# Editing a minibinder against a bacterial YbhB/YbcL family protein

Target, a YbhB/YbcL family Raf kinase inhibitor-like protein: MFRHTLLALGAAAVLTGAPAFAQAPPPATEAGLAQLALTNIPAKGAAKLTVTSPAFKQMGDIPFENTQYRGNTFPGLEWTAGPAGTKSYVVIMQDTDAVFGGNAILHWTMFNITGTKLDAGMSAPPAGANQGPNIRGANQPYMGPRTPAGPKHRYHIQVFALDTTLPTDAGASYTALTAAMKDHVLASGELIGLGQVDPNAPPPPARGNAPAAPAAPRQ

Starting binder, 68 residues: MSEADDEEQERIRQMLIDLILRNPEAQRILREENNDEDADAEDLLDGYTIEELFELAYEVYGPEIYYQ

Predicted complex (target, then binder):
Amino acid sequence: MFRHTLLALGAAAVLTGAPAFAQAPPPATEAGLAQLALTNIPAKGAAKLTVTSPAFKQMGDIPFENTQYRGNTFPGLEWTAGPAGTKSYVVIMQDTDAVFGGNAILHWTMFNITGTKLDAGMSAPPAGANQGPNIRGANQPYMGPRTPAGPKHRYHIQVFALDTTLPTDAGASYTALTAAMKDHVLASGELIGLGQVDPNAPPPPARGNAPAAPAAPRQ
Amino acid sequence: MSEADDEEQERIRQMLIDLILRNPEAQRILREENNDEDADAEDLLDGYTIEELFELAYEVYGPEIYYQ
């Protein structure tokens, strides 16, 4: 039996068509995992952070309201406090099932966070924290998944406890951010969520020079 | 604003543009959706966001785009 969806209950229910839109992710690739900040910026000790969200569980589906398909609302995030000496936290969200230009596509970063919780629906960084880069450029807000039809993608939301704060120009690019983090990580952890196509989403906005139609929030 | 940081993002953007320009079906879709059969494809792509470039590339290359 090659599809888990048949298992429990002959659940053809969703089945609107062989779900050419959403499929379980294939096994994680070494190429995708090698691009993670967690892989490339090891912690100086053995401490780990536990990272959770009120919106989904570890390896669970990210609700569409927390994706670009249905409003791009921040899902909320919370983690266990770092060890003594922790001065700030960094969050980095990457899609390991989308490697381009030698990088897992960068969805979101935030740095100089001093608390251990980011509220669901957050629209601006907490006081003192900085928006970082993503694939759109520097100083970008949360960019939720917009996973195309096909296998689900794994979105790694990585949290790092640092023994320092970072200068504002660390947010100029992913390279600048990760360079500034190097040798400062006391502990880290991650929450993995699954993104998928929304087959019931409104049509995407017209691309490029075509007249814009009123549509779902942009990517 | 660091020029080196802008160069990394521009490199990724240019890689996507190059993939689109190499693919006749992508160019056909591009001209059709802009309603301009005679347009220079590179000029049309200047108006595209990086997400729009990924979407167009994915339409013609499929999941393989994510192994570049």

The site centres on target Phe100, which meets binder Ile12, Met15, Leu16 and Leu19 in helix 1, Phe54 in helix 4, and the C-terminal loop. Target Ile135 extends this hydrophobic surface, while target Arg136, Arg146 and Arg207 pair with binder glutamates.

All structures and outcomes are computed, and none is confirmed by experiment. Each step edits the best binder so far, called the parent sequence.

## 1. Asp6 to Thr

Binder Asp6, in the N-terminal loop, has no stable target contact. The edit leaves the predicted hold about as it was and is dropped. Threonine also finds no partner, which probably explains the indifference.

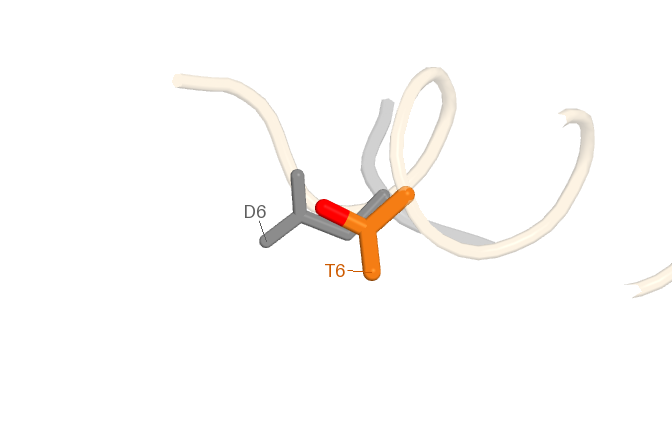
Asp6 to Thr, old side chain gray and new orange; target residues, blue in close-ups, are too distant to appear. Here and below, any dashes link polar atoms that lie close in one sampled model; the text counts only contacts that most of the models share.

## 2. Gln9 to Val

Binder Gln9, in helix 1, only grazes target Arg136 and Gly137. The edit is a large predicted improvement and is kept. Valine rests against target Ile135, suggesting that a small nonpolar side chain covers this hydrophobic spot better than a flexible amide.

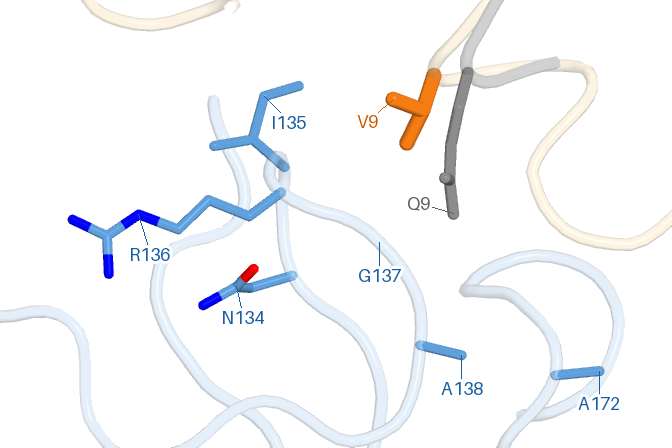
Gln9 to Val, with target Ile135, Arg136 and Gly137.

## 3. Glu51 to Gln, Glu55 to Tyr

In helix 4, binder Glu51 hydrogen-bonds to target Gln68 and pairs with target Arg136, while binder Glu55 forms salt bridges with target Arg146 and Arg207. Predicted affinity sinks far below that of the parent sequence, which stays. The variant cannot be placed reliably. Removing negative charge beside arginines is a plausible cause, though neither edit is isolated.

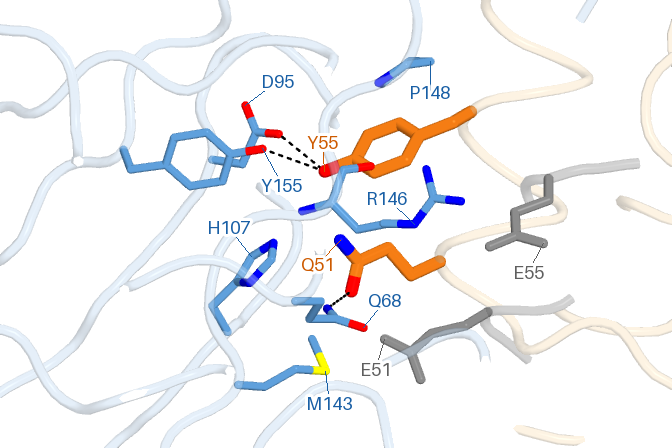
Glu51 to Gln and Glu55 to Tyr, with target Gln68, Met143 and Arg146.

## 4. Glu52 to Asp, Glu55 to Asp

In helix 4, binder Glu52 touches target Arg207 and hydrogen-bonds to the target Gly208 backbone; binder Glu55 pairs with target Arg146 and Arg207. After the edits, the binder is predicted to hold more tightly, and both are kept. Asp52 preserves its predecessor's contacts, while Asp55 pairs only with target Arg146. Shorter acids may supply the charge with less flexibility to lose on binding.

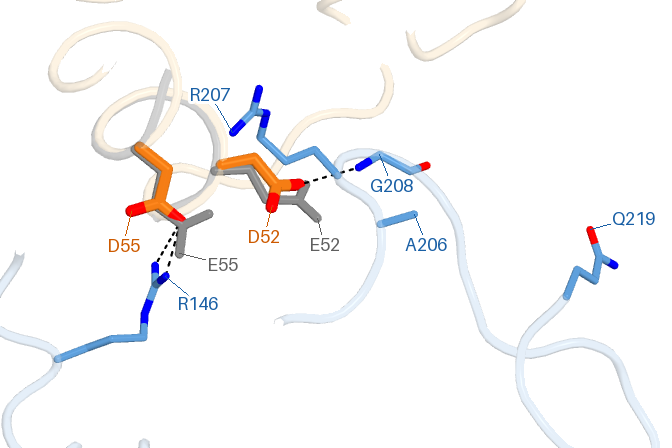
Glu52 to Asp and Glu55 to Asp, with target Arg146, Arg207 and Gly208.

## 5. Asp55 to Asn, Leu56 to Val, Glu59 to Lys

Along helix 4, binder Asp55 pairs with target Arg146, while binder Leu56 leans on target Arg207 and binder Glu59 forms a salt bridge with it. The edits leave the modelled hold far looser and are discarded. No dependable binding arrangement emerges. Neutralizing one acid and reversing another's charge probably suits these arginines poorly, and the smaller valine may contribute.

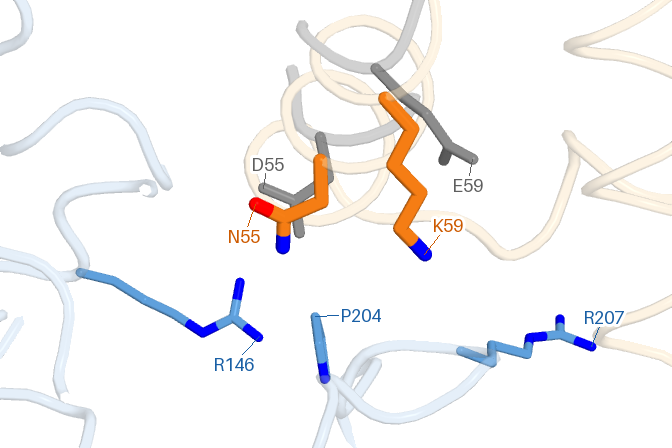
Asp55 to Asn and Glu59 to Lys, with target Arg146 and Arg207.

## 6. Tyr48 to Asn, Ile65 to Tyr

Binder Tyr48, in the loop before helix 4, lies against target Arg207 and Gly208; binder Ile65, in the C-terminal loop, meets target Phe100. The prediction is a large setback, so neither edit is kept. Asn48 still touches target Arg207 and gains a hydrogen bond to target Gly208 as binder Asp52 loses its own. Tyr65 remains on target Phe100. Lost aromatic surface at position 48 or extra bulk at 65 could be responsible.

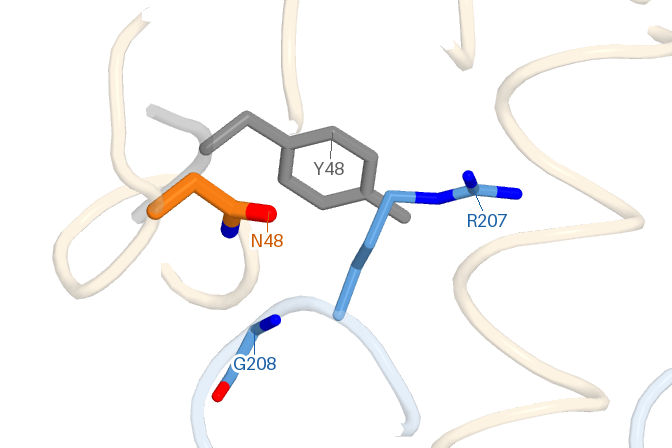
Tyr48 to Asn, with target Arg207 and Gly208.

## 7. Ala4 to Asn, Ile65 to Leu, Tyr67 to Arg

In the binder's terminal loops, Ala4 has no stable partner, Ile65 meets target Phe100, and binder Tyr67 brushes target Val99. Predicted affinity rises above that of the parent sequence, and all three edits carry forward. Asn4 grazes target Ala138, the other two keep similar contacts, and binder Gln68 gains a backbone hydrogen bond with target Val99. The C-terminal loop may sit better, but no single edit can be credited.

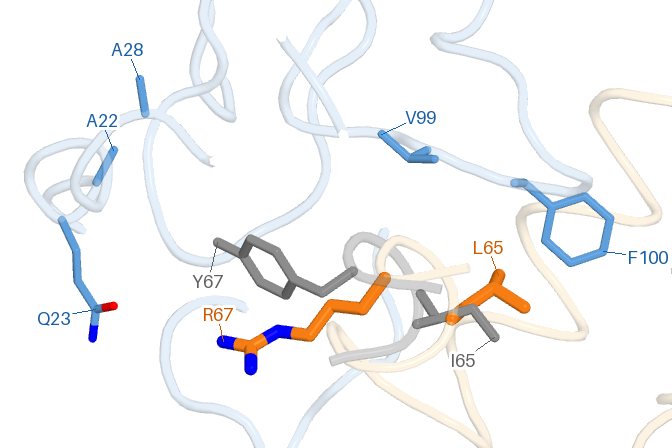
Ile65 to Leu and Tyr67 to Arg, with target Val99 and Phe100.

## 8. Glu33 to Trp

Binder Glu33, in helix 2, forms a salt bridge with target Arg207. After the edit, the binder is expected to hold more loosely, so glutamate stays. Tryptophan only skims target residues 207–210, the binder shifts, and its Asp52 loses contact with target Arg207 and Gly208. The acid probably helps position this target loop.

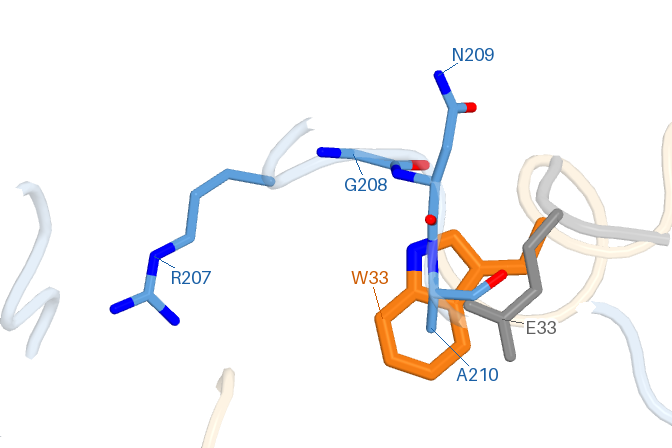
Glu33 to Trp, the old binder overlaid on the new pose, with target Arg207 through Ala210.

## 9. Asp6 to Thr, Gly47 to Asn

Binder Asp6 now touches target Ser173, and binder Gly47, in helix 3, grazes target Gly208 and Asn209. The edits leave the predicted hold looser and are dropped. Thr6 loses its contact and binder Glu8 stops resting on target Asn103, while Asn47 hydrogen-bonds to target Asn209. These mixed changes do not clearly explain the decline.

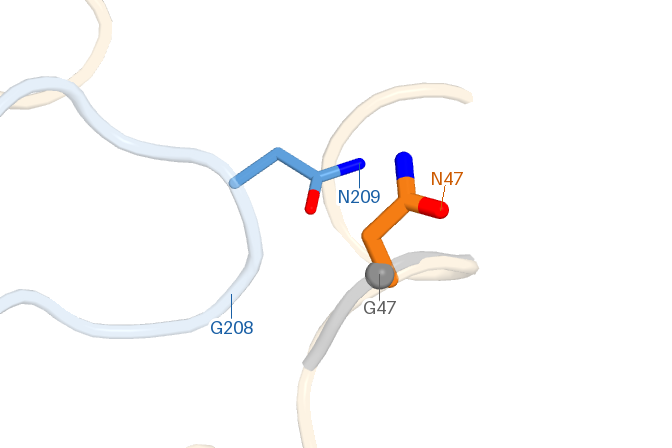
Gly47 to Asn, with target Gly208 and Asn209.

## 10. Asp6 to Thr, Pro24 to Glu, Glu51 to Leu

Binder Asp6 touches target Ser173, binder Pro24 in helix 2 has no stable partner, and binder Glu51 pairs with target Arg136. The computed change is neutral, and the parent sequence stays. The binder shifts, with Thr6 and Glu24 off the interface and Leu51 against target Arg136 and Met143. Nonpolar contact may offset the lost salt bridge.

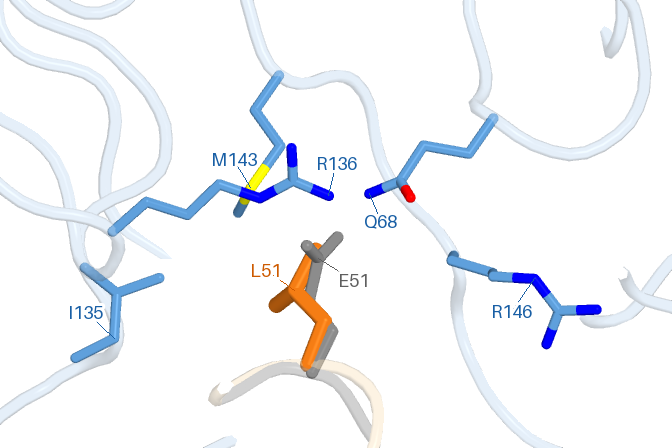
Glu51 to Leu, with target Arg136 and Met143.

## 11. Glu3 to Ala, Asn34 to Ala

Binder Glu3, near the N-terminus, brushes target Ala172; binder Asn34, in helix 2, makes no lasting contact. Predicted affinity stays roughly level, and neither edit is adopted. The alanines graze target Ala138 and Ala210, respectively, and binder Glu59 gains a salt bridge with target Arg218 without evident benefit. Both edited positions appear peripheral.

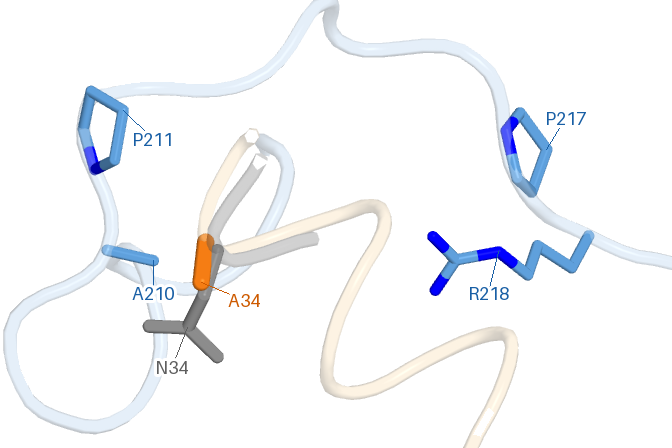
Asn34 to Ala, with target Ala210 and Arg218.

## 12. Asp36 to Glu, Tyr48 to Arg

Binder loop residue Asp36 has no stable partner, whereas Tyr48 lies against target Arg207 and Gly208. After the edits, the modelled binder holds more loosely, and both are discarded. Glu36 stays unengaged and Arg48 just reaches target Ala210. The binder shifts, losing its Asp52 hydrogen bond and Leu56 contact. As in step 6, losing the tyrosine ring may unsettle this region.

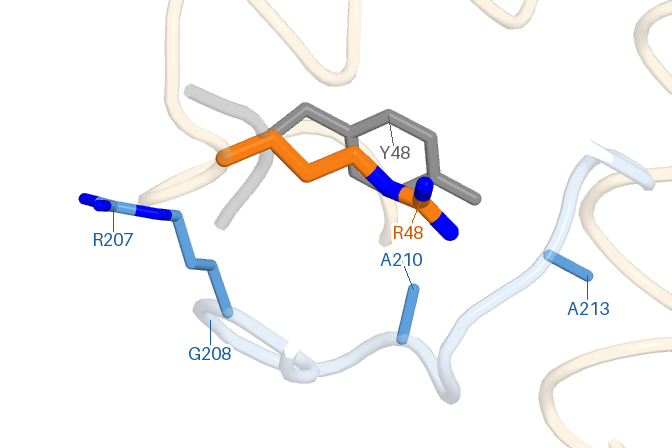
Tyr48 to Arg, with target Arg207, Gly208 and Ala210.

## 13. Met15 to Gln, Gly47 to Asn, Gln68 to Met

Binder Met15 meets target Phe100 and Gly101, and binder Gly47 grazes target Gly208 and Asn209. Binder Gln68 touches target Phe100 and shares a backbone hydrogen bond with target Val99. The edits leave the predicted hold essentially unchanged and are not kept. Gln15 and Met68 stay on target Phe100, the backbone bond moves to target Gly101, and Asn47 again bonds to target Asn209. Gains and losses may cancel.

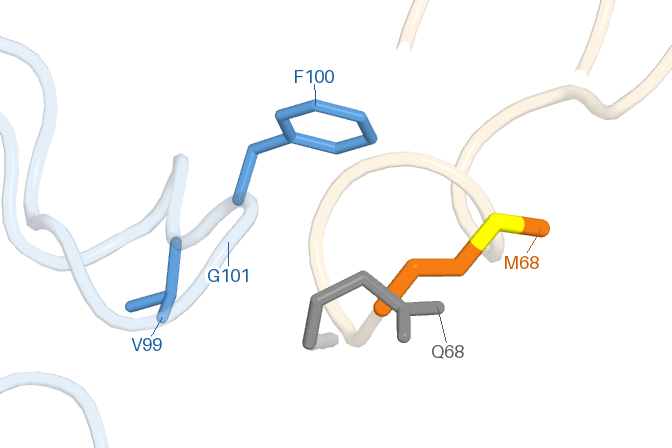
Gln68 to Met, with target Val99, Phe100 and Gly101.

## 14. Ser2 to Arg

Binder Ser2, in the N-terminal loop, has no lasting target contact. The edit is predicted to be neutral and is dropped. Arginine is equally unengaged, so its charge probably matters little here.

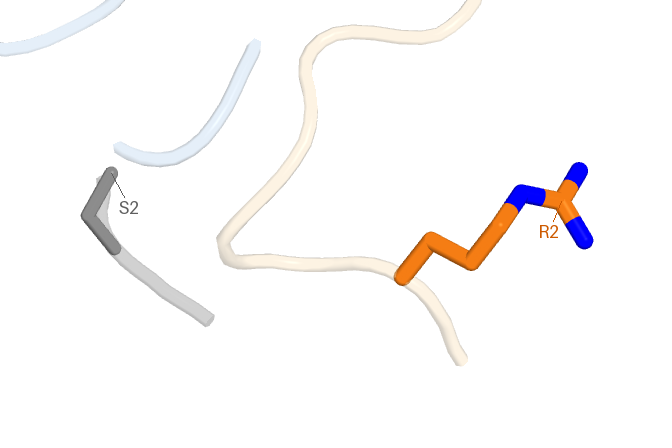
Ser2 to Arg, the old binder overlaid on the new pose, with no target residue near enough to draw.

## 15. Ile29 to Trp, Glu33 to Gly

In helix 2, binder Ile29 brushes target Arg207 and binder Glu33 pairs with it. Predicted affinity falls below that of the parent sequence, which stays. Trp29 lies against target Arg207 and Gly33 grazes target Gly208, but the binder shifts and its Tyr48 leaves both. Together with step 8, this suggests that tryptophan contact does not replace the Glu33 salt bridge.

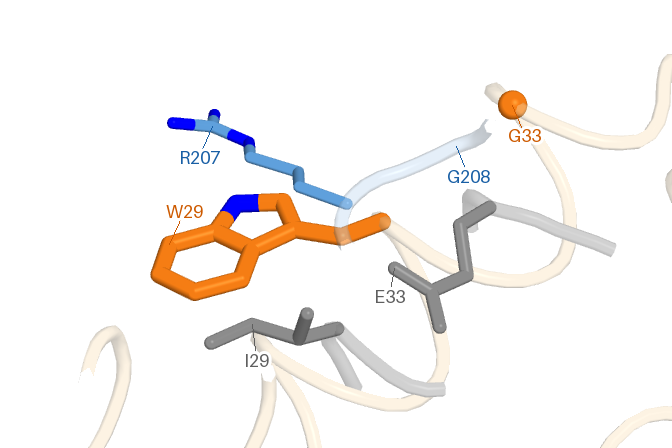
Ile29 to Trp and Glu33 to Gly, with target Arg207 and Gly208.

## 16. Glu51 to Leu

Binder Glu51 forms a salt bridge with target Arg136. After this edit alone, the binder is predicted to hold about as tightly, and glutamate stays. Leucine contacts target Arg136 and Met143, and binder Asp55 gains a salt bridge with target Arg207. Charge at position 51 thus appears replaceable when other contacts compensate.

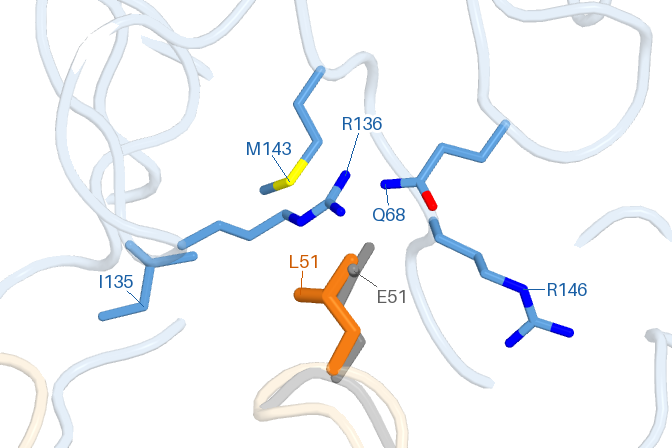
Glu51 to Leu, with target Ile135, Arg136 and Met143.

## The best design and what the predictions favor

The best design combines steps 2, 4 and 7 and is predicted, with a confidently modelled interface, to bind far better than the start.

Final binder: MSENDDEEVERIRQMLIDLILRNPEAQRILREENNDEDADAEDLLDGYTIEDLFDLAYEVYGPELYRQ

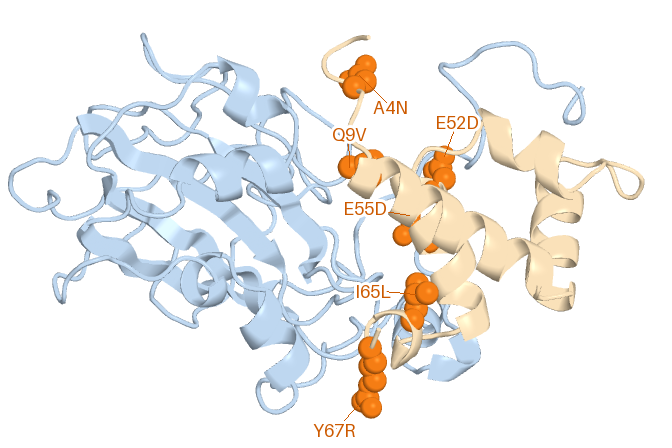
The final complex, target pale blue and binder pale orange, with side chains that differ from the start as orange spheres.

The predictions favor hydrophobic cover for target Phe100, supplied by binder Ile12, Met15, Leu16, Leu19, Phe54 and Leu65, and for target Ile135, supplied by binder Val9, Ile12 and Ile50. Val9 gives the only gain traced to a single edit. Binder Tyr58 hydrogen-bonds to the target Ala149 backbone, and the backbones of binder Tyr66 and Gln68 pair with target Val99.

Around target Arg146 and Arg207, the predictions favor acids at binder positions 33, 52, 55 and 59, with aspartates jointly preferred at 52 and 55, alongside aromatic Tyr48 and nonpolar Leu56. Position 51 accepts glutamate or leucine. They disfavor replacing Glu33, exchanging Tyr48 for a nonaromatic polar residue, and removing several acids from helix 4 at once.